# A nanobody against a Notoacmeibacter DUF1254 protein

Target, a DUF1254 domain-containing protein from Notoacmeibacter (possibly one domain of it): MRPGLSALIVLAAGSATMPAHASCSQGRAIYHTPISRTELAFVTPEDAAAKTHEVDVRLGALESRAYINPSADLNQPVMTLPYQCPEDDLTEADLDACILYRGVVYALSAGETLRTLPDADKAAATQILLPNFSASLYGNPVLDAIEADGKQGDIFTLSGCGDE

Starting nanobody (VHH): QVQLVESGGGLVQPGGSLRLSCAASRSIRGFYRVGWYRQAPGKERESVASHYVFMYTYYADSVKGRFTISRDNAKNTVYLQMNSLKPEDTAVYYCTTRNFQTGKTSWGQGTQVTVSS

Backbone model:
Amino acid sequence: MRPGLSALIVLAAGSATMPAHASCSQGRAIYHTPISRTELAFVTPEDAAAKTHEVDVRLGALESRAYINPSADLNQPVMTLPYQCPEDDLTEADLDACILYRGVVYALSAGETLRTLPDADKAAATQILLPNFSASLYGNPVLDAIEADGKQGDIFTLSGCGDE
Amino acid sequence: QVQLVESGGGLVQPGGSLRLSCAASRSIRGFYRVGWYRQAPGKERESVASHYVFMYTYYADSVKGRFTISRDNAKNTVYLQMNSLKPEDTAVYYCTTRNFQTGKTSWGQGTQVTVSS
Repeated sequence: MRPGLSALIVLAAGSATMPAHASCSQGRAIYHTPISRTELAFVTPEDAAAKTHEVDVRLGALESRAYINPSADLNQPVMTLPYQCPEDDLTEADLDACILYRGVVYALSAGETLRTLPDADKAAATQILLPNFSASLYGNPVLDAIEADGKQGDIFTLSGCGDE
Repeated sequence: QVQLVESGGGLVQPGGSLRLSCAASRSIRGFYRVGWYRQAPGKERESVASHYVFMYTYYADSVKGRFTISRDNAKNTVYLQMNSLKPEDTAVYYCTTRNFQTGKTSWGQGTQVTVSS
């Protein structure tokens, strides 16, 4: 007499836990680096169709809004982080004088491949890379509020998601 | 605060052309964004064309090749040249700026464009 087929009962865990960041859109993503208290909080851009991003940047006590725009010349979006720029009547050179950081923005996937930063309505990247971010801030006298120990990192990890 | 006044709207036949102007109360050089939005009846407001700082110009797919944004810094004026107009371009067109330092957005009152036979 052969034994019958045993039914395998797979008990599902009773709690559904959502990964903290799995469903966050790029336009709401919040990033930190474990090296410092720097925060990058993406906010829904006013002009999502233009494929721009806006990011509230906290650097110690300093807070400013960064802008990320497409660049055909660089084939990647470019972040510009201003601080205390004059309100009007600026040339491009005058704007460059009040920029704390300007650089290409990359996304990093879990597979470590560099990719283009997702559009605001797409799933947030797990990490973003701001090349030369730490070096650009080092020794800048405008940035007295930034931690001076050089612990700024260039890689930021998804750590939260803002409200819609 | 910058104040924006649009003009140049009106009634035009399909295939025609129209030039919108936006006069600003102060210099618009160096603003993060200066541009044009539109809103047709029963539709969401949409971005049409914008100049962003650092040489980025955006056009909506529906207007590429037909519309051209430009500016005259001496007159603090932004223009939207609209060619090959279609009935689907009928909307109120708004001028807008976004201040680079404060992040504040300013809007004009709008100008009506009607494309009809």

The site on the target has two acidic loop regions, one around E46 and D47, the other around D88 and D89. It also includes a strand surface bearing Y67, N69, T80 and P82, with L95 on a nearby helix. All structures and changes in binding described here come from computation, not measurement. Numbering is sequential along each chain and follows no antibody scheme.

## CDR contacts around target Y67 and L95

The first round makes the CDR2 replacement V53I, where valine only grazes target N69 and L95. Against the target, this variant is predicted to perform better than the starting design. I53 rests against L95, probably because its extra carbon closes a small hydrophobic gap, and binder F54 gains contact with target Y67. V53I is kept.

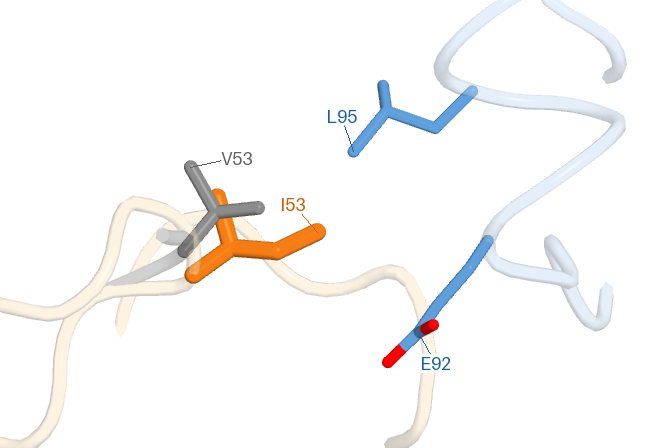
V53I beside target E92 and L95, with the old side chain gray, the new one orange and target residues blue. Dashes in these pictures mark polar contacts in a single prediction; the discussion ignores those that don't recur across predictions.

Next comes G30I+F54S. In CDR1, G30 brushes target L90, while in CDR2, F54 lies against target Y67, T80 and L95. With both replacements in place, the binder is expected to bind far worse than the best design so far, and the pair is dropped. No reliable bound structure emerges. Losing the aromatic ring or crowding the glycine position could each be responsible.

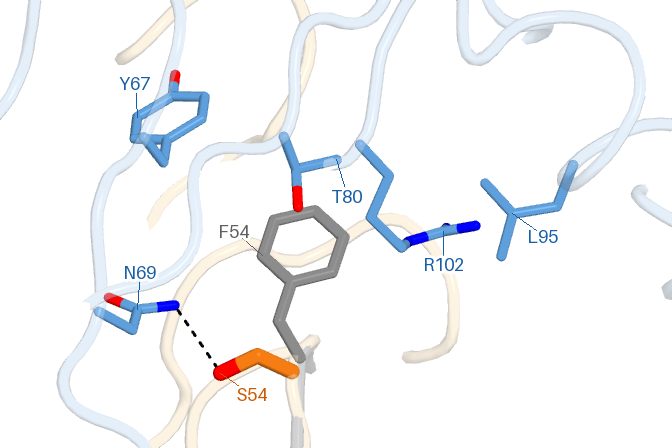
F54S with target Y67, N69, T80, L95 and R102.

R33T+F100L changes a CDR1 arginine that forms a salt bridge with target E46, and a CDR3 phenylalanine that touches target Y67, P82, C85, L90 and L95. Carrying both, the binder forms a far weaker predicted interaction than the best design so far. It cannot be placed on the target with confidence, and this round alone cannot separate the two effects. The pair is set aside.

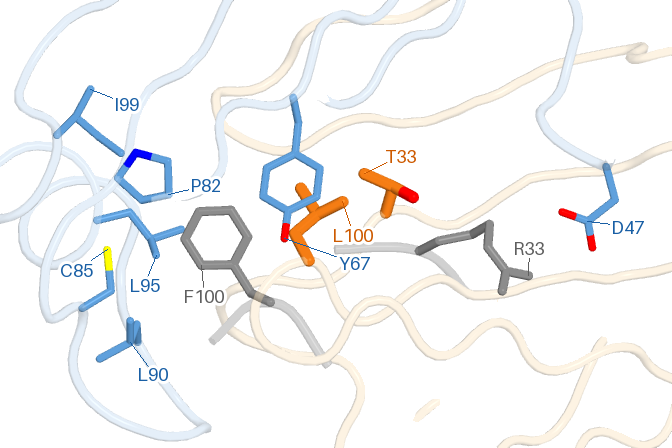
R33T+F100L with target residues including D47, Y67, P82 and L95.

F100L is then tried alone, at the same phenylalanine, whose backbone also hydrogen-bonds to target Y67. Compared with the best design so far, the binder shows a gain in predicted affinity, and F100L is kept. Leucine touches only target Y67 and P82, but binder R29 and N99 gain hydrogen bonds to the target backbone at L90 and E87, respectively. The smaller side chain may let the loops settle closer. The result also points to R33T as the damaging half of the previous pair.

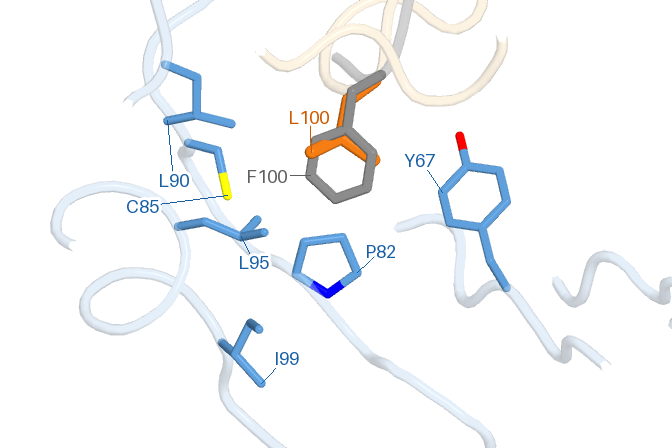
F100L with target Y67, P82, C85, L90, L95 and I99.

## CDR1 and CDR2 at the acidic loops and target N69

G30S adds a small polar side chain to the CDR1 glycine that skims target L90. For this binder, G30S is predicted to hinder binding, so glycine stays. Serine hydrogen-bonds to the backbone of target D89 and L90, but neighbouring binder R29 loses its salt bridge to D89, its backbone bond to L90 and its contact with T91. The new bonds apparently do not repay those losses.

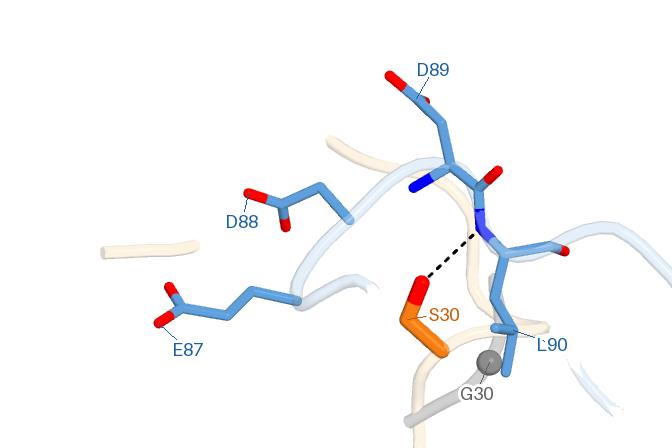
G30S with target E87, D88, D89 and L90.

In CDR2, S50R replaces a serine that scarcely reaches target D47. Next to the best design so far, the variant is modelled to bind worse and is discarded. Arginine forms a salt bridge with D47, yet binder R29 loses contacts with target L90 and T91, and binder R98 no longer rests on target E46. Fitting the long side chain may shift the binder.

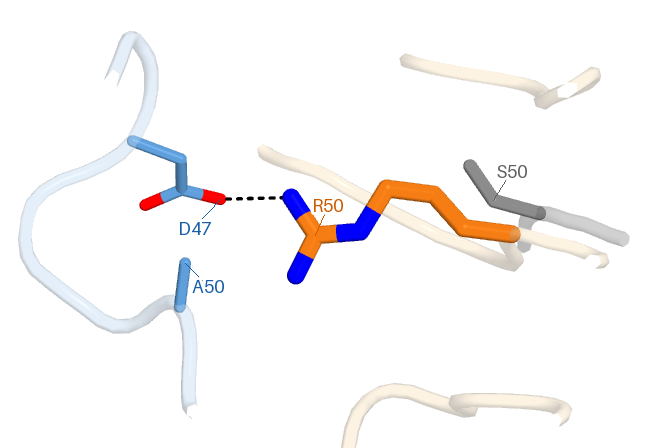
S50R with target D47 and A50.

R29Y+T57I spans CDR1 and CDR2. R29 has a salt bridge to target D89, a backbone bond to L90 and contact with T91, whereas T57 has no lasting target contact. Against the target, the variant is predicted to outperform the best design so far, and both replacements are kept. Y29 lies along target L90, T91, E92 and L95, and binder R26 takes up the salt bridge with D89. I57 stays off the target, so the tyrosine's broad surface is a plausible explanation, though neither replacement is tested alone.

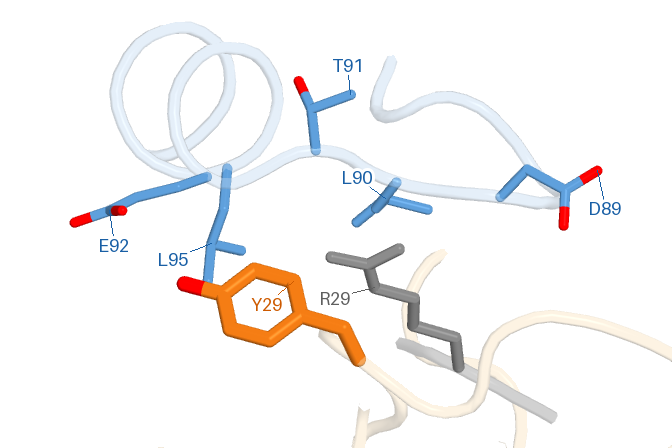
R29Y with target D89, L90, T91, E92 and L95.

Y32F removes the hydroxyl from a CDR1 tyrosine that sits against target Y67 and N69 and hydrogen-bonds to N69. With Y32F in place, the binder is expected to bind far worse, so tyrosine stays. Phenylalanine keeps the ring contacts but cannot make the hydrogen bond, and binder R26 loses its salt bridge to target D89. The hydroxyl likely helps hold CDR1 in position.

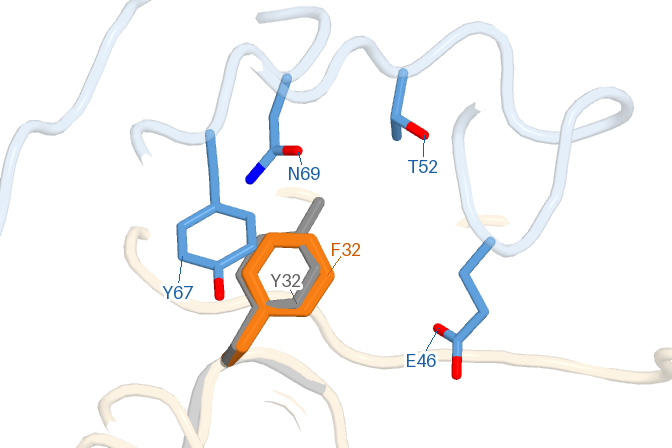
Y32F with target E46, T52, Y67 and N69.

Y52L replaces the CDR2 tyrosine that rests on target A50 and T52. Carrying Y52L, the binder forms a much weaker computed interaction than the best design so far, and the replacement is dropped. There is no dependable bound structure to inspect, but branched leucine may be unable to cover the surface that the flat ring does.

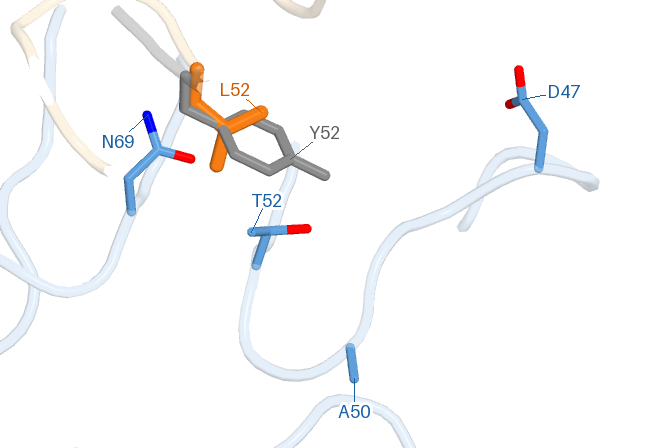
Y52L with target D47, A50, T52 and N69.

## CDR3 and CDR1 along target Q84 to E92

Q101R+G103R puts two positive charges in CDR3. Q101 touches target Q84, C85 and E87 and hydrogen-bonds to the backbone of the first two, while G103 just grazes target Y67. Compared with the best design so far, the binder shows higher predicted affinity, and both replacements are carried forward. R101 keeps the C85 bond and the E87 contact, and R103 lies against target R65 despite their like charges. Binder F54 and L100 regain contacts with target Y67, though some packing elsewhere is lost. Added positive charge may suit this acidic site, but neither arginine can be credited separately.

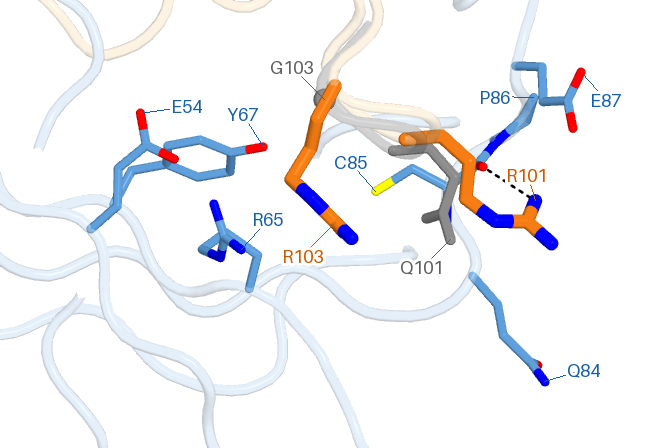
Q101R+G103R with target residues including R65, Y67, C85 and E87.

Y29A+G30Y moves the CDR1 tyrosine along by one position. Beforehand, Y29 covers target L90, T91 and E92, and G30 only brushes L90. For this binder, the pair is predicted to be roughly binding-neutral, and it is not adopted. A29 makes no lasting contact, while Y30 covers the same patch plus target L95. A ring can apparently serve from either position.

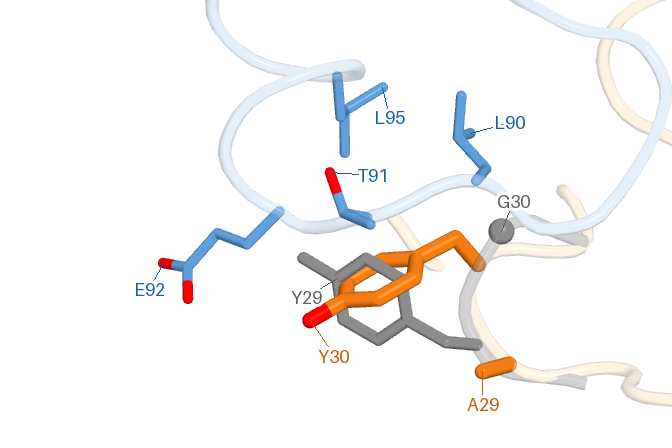
Y29A+G30Y with target L90, T91, E92 and L95.

In CDR3, T102K replaces a threonine that leans on target E87. Next to the best design so far, the variant is predicted to bind worse, so threonine stays. Lysine finds no stable partner. Binder R101 and R103 gain salt bridges to target E87 and D56, but binder R26, Y37 and R98 lose contacts with target D88, D47 and E46, respectively. Extra charge seems not to make up for a poorer fit.

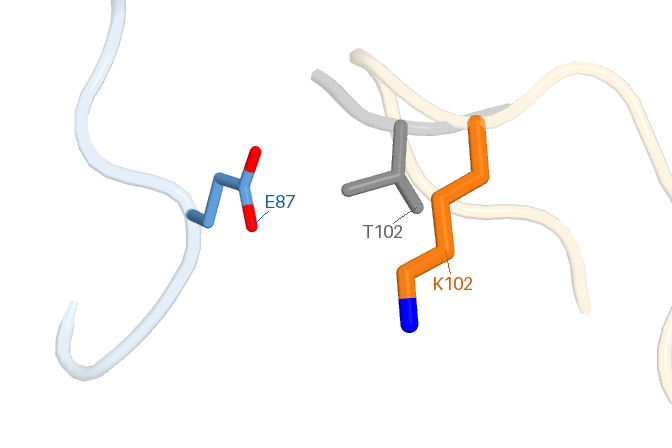
T102K with target E87.

## CDR3 and CDR2 at the target's E46 loop and strands

T105S trims a methyl group from the CDR3 threonine that hydrogen-bonds to target E46. Against the target, the variant is modelled to perform about on par with the best design so far, and it is not retained. Serine makes the same bond, which suggests that the methyl contributes little.

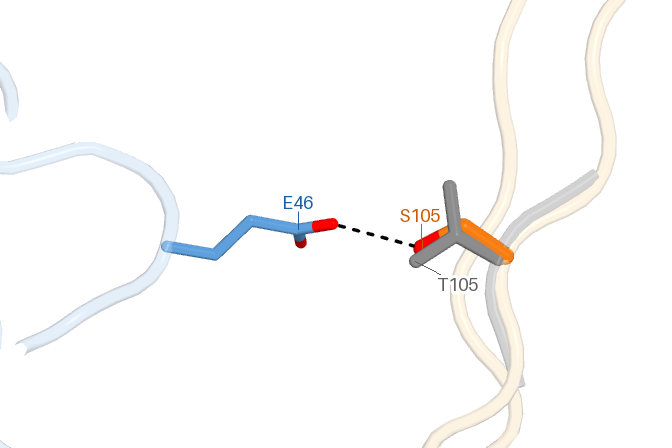
T105S with target E46.

L100Y returns a ring to CDR3, where leucine touches target Y67 and C85 and bonds to Y67 through its backbone. With L100Y in place, the binder is expected to bind far worse, so leucine stays. Tyrosine keeps the Y67 contacts and hydrogen-bonds to the backbone of target P86. However, binder Y32 loses its bond to target N69, and binder R26 and Y29 lose packing. Since leucine also improves on phenylalanine, a bulky ring here may push CDR1 out of place.

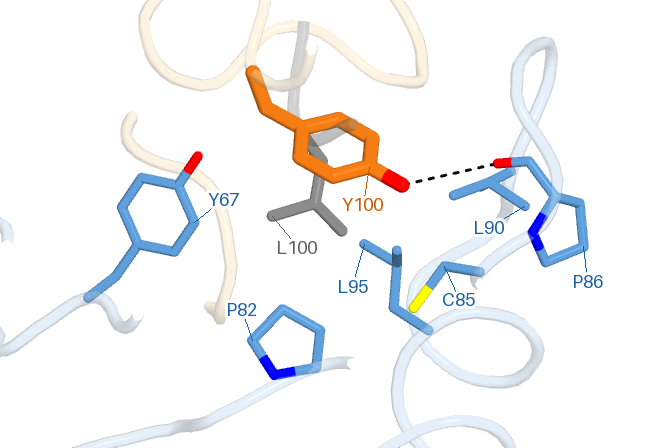
L100Y with target Y67, P82, C85, P86, L90 and L95.

F54L changes the CDR2 phenylalanine now seated on target Y67, T80 and I99. Carrying F54L, the binder forms a weaker predicted interaction than the best design so far, and the replacement is dropped. Leucine touches target R102 instead, and binder I53 moves from target L95 to T80. The ring's size and shape probably matter beyond simple hydrophobicity.

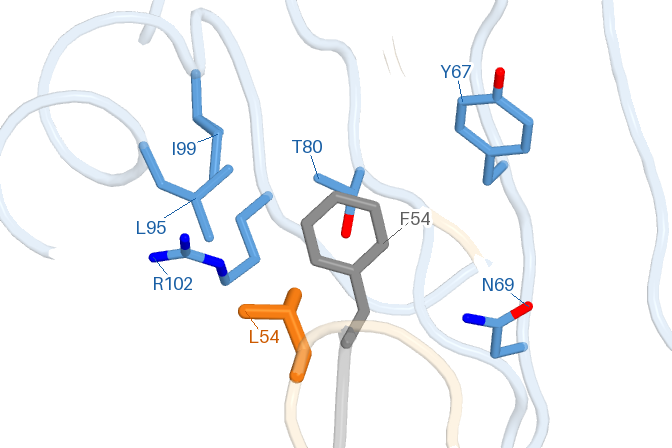
F54L with target Y67, N69, T80, L95, I99 and R102.

Y52R puts a charge in place of the CDR2 tyrosine lying on target A50 and T52. Compared with the best design so far, the binder shows a large loss of predicted affinity, and tyrosine stays. Arginine gives up that packing for a salt bridge with target D47. Binder Y37 loses its hydrogen bond to D47, and binder F54 and L100 lose contacts with target Y67. As with Y52L, the likely cost is the missing tyrosine surface.

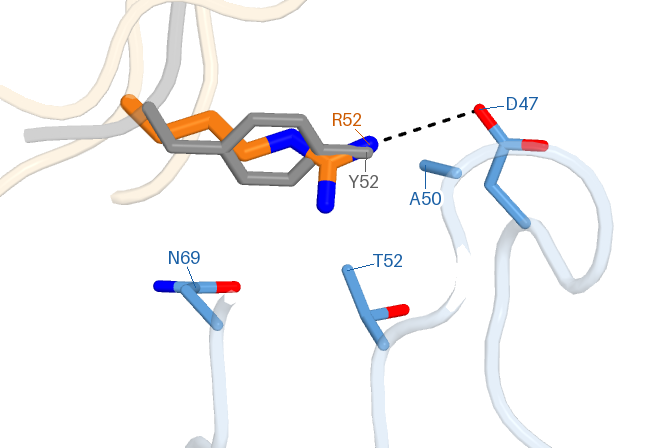
Y52R with target D47, A50, T52 and N69.

## The whole interface

The best design overall carries R29Y+V53I+T57I+F100L+Q101R+G103R. It is predicted to bind far better than the starting design, with a confidently modelled interface.

Final sequence: QVQLVESGGGLVQPGGSLRLSCAASRSIYGFYRVGWYRQAPGKERESVASHYIFMYIYYADSVKGRFTISRDNAKNTVYLQMNSLKPEDTAVYYCTTRNLRTRKTSWGQGTQVTVSS

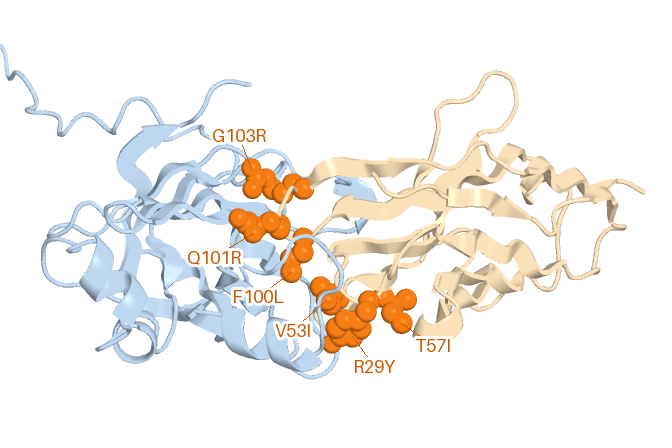
The final complex, with the target pale blue, the binder pale orange and side chains that differ from the start as orange spheres.

The predictions favor a binder with aromatic anchors: Y32 with its hydroxyl on target N69, Y52 on target A50 and T52, and F54 on target Y67, T80 and I99. A tyrosine at binder position 29 or 30 can cover target L90 to E92. Aliphatic side chains suit two other binder positions, with isoleucine at 53 reaching target L95 and leucine at 100 preferred to either ring tried.

They also favor polar partners for the acidic loops. Binder R33, R98 and a hydroxyl at 105 meet target E46, framework Y37 and S47 meet target D47, and binder R26 meets target D88. Arginines at binder positions 101 and 103 are favored as a pair.

The predictions argue against removing the rings at binder positions 52 and 54, the Y32 hydroxyl or, probably, R33. They also disfavor gaining a hydrogen bond or salt bridge at the expense of existing contacts, as in G30S, S50R, Y52R, L100Y and T102K.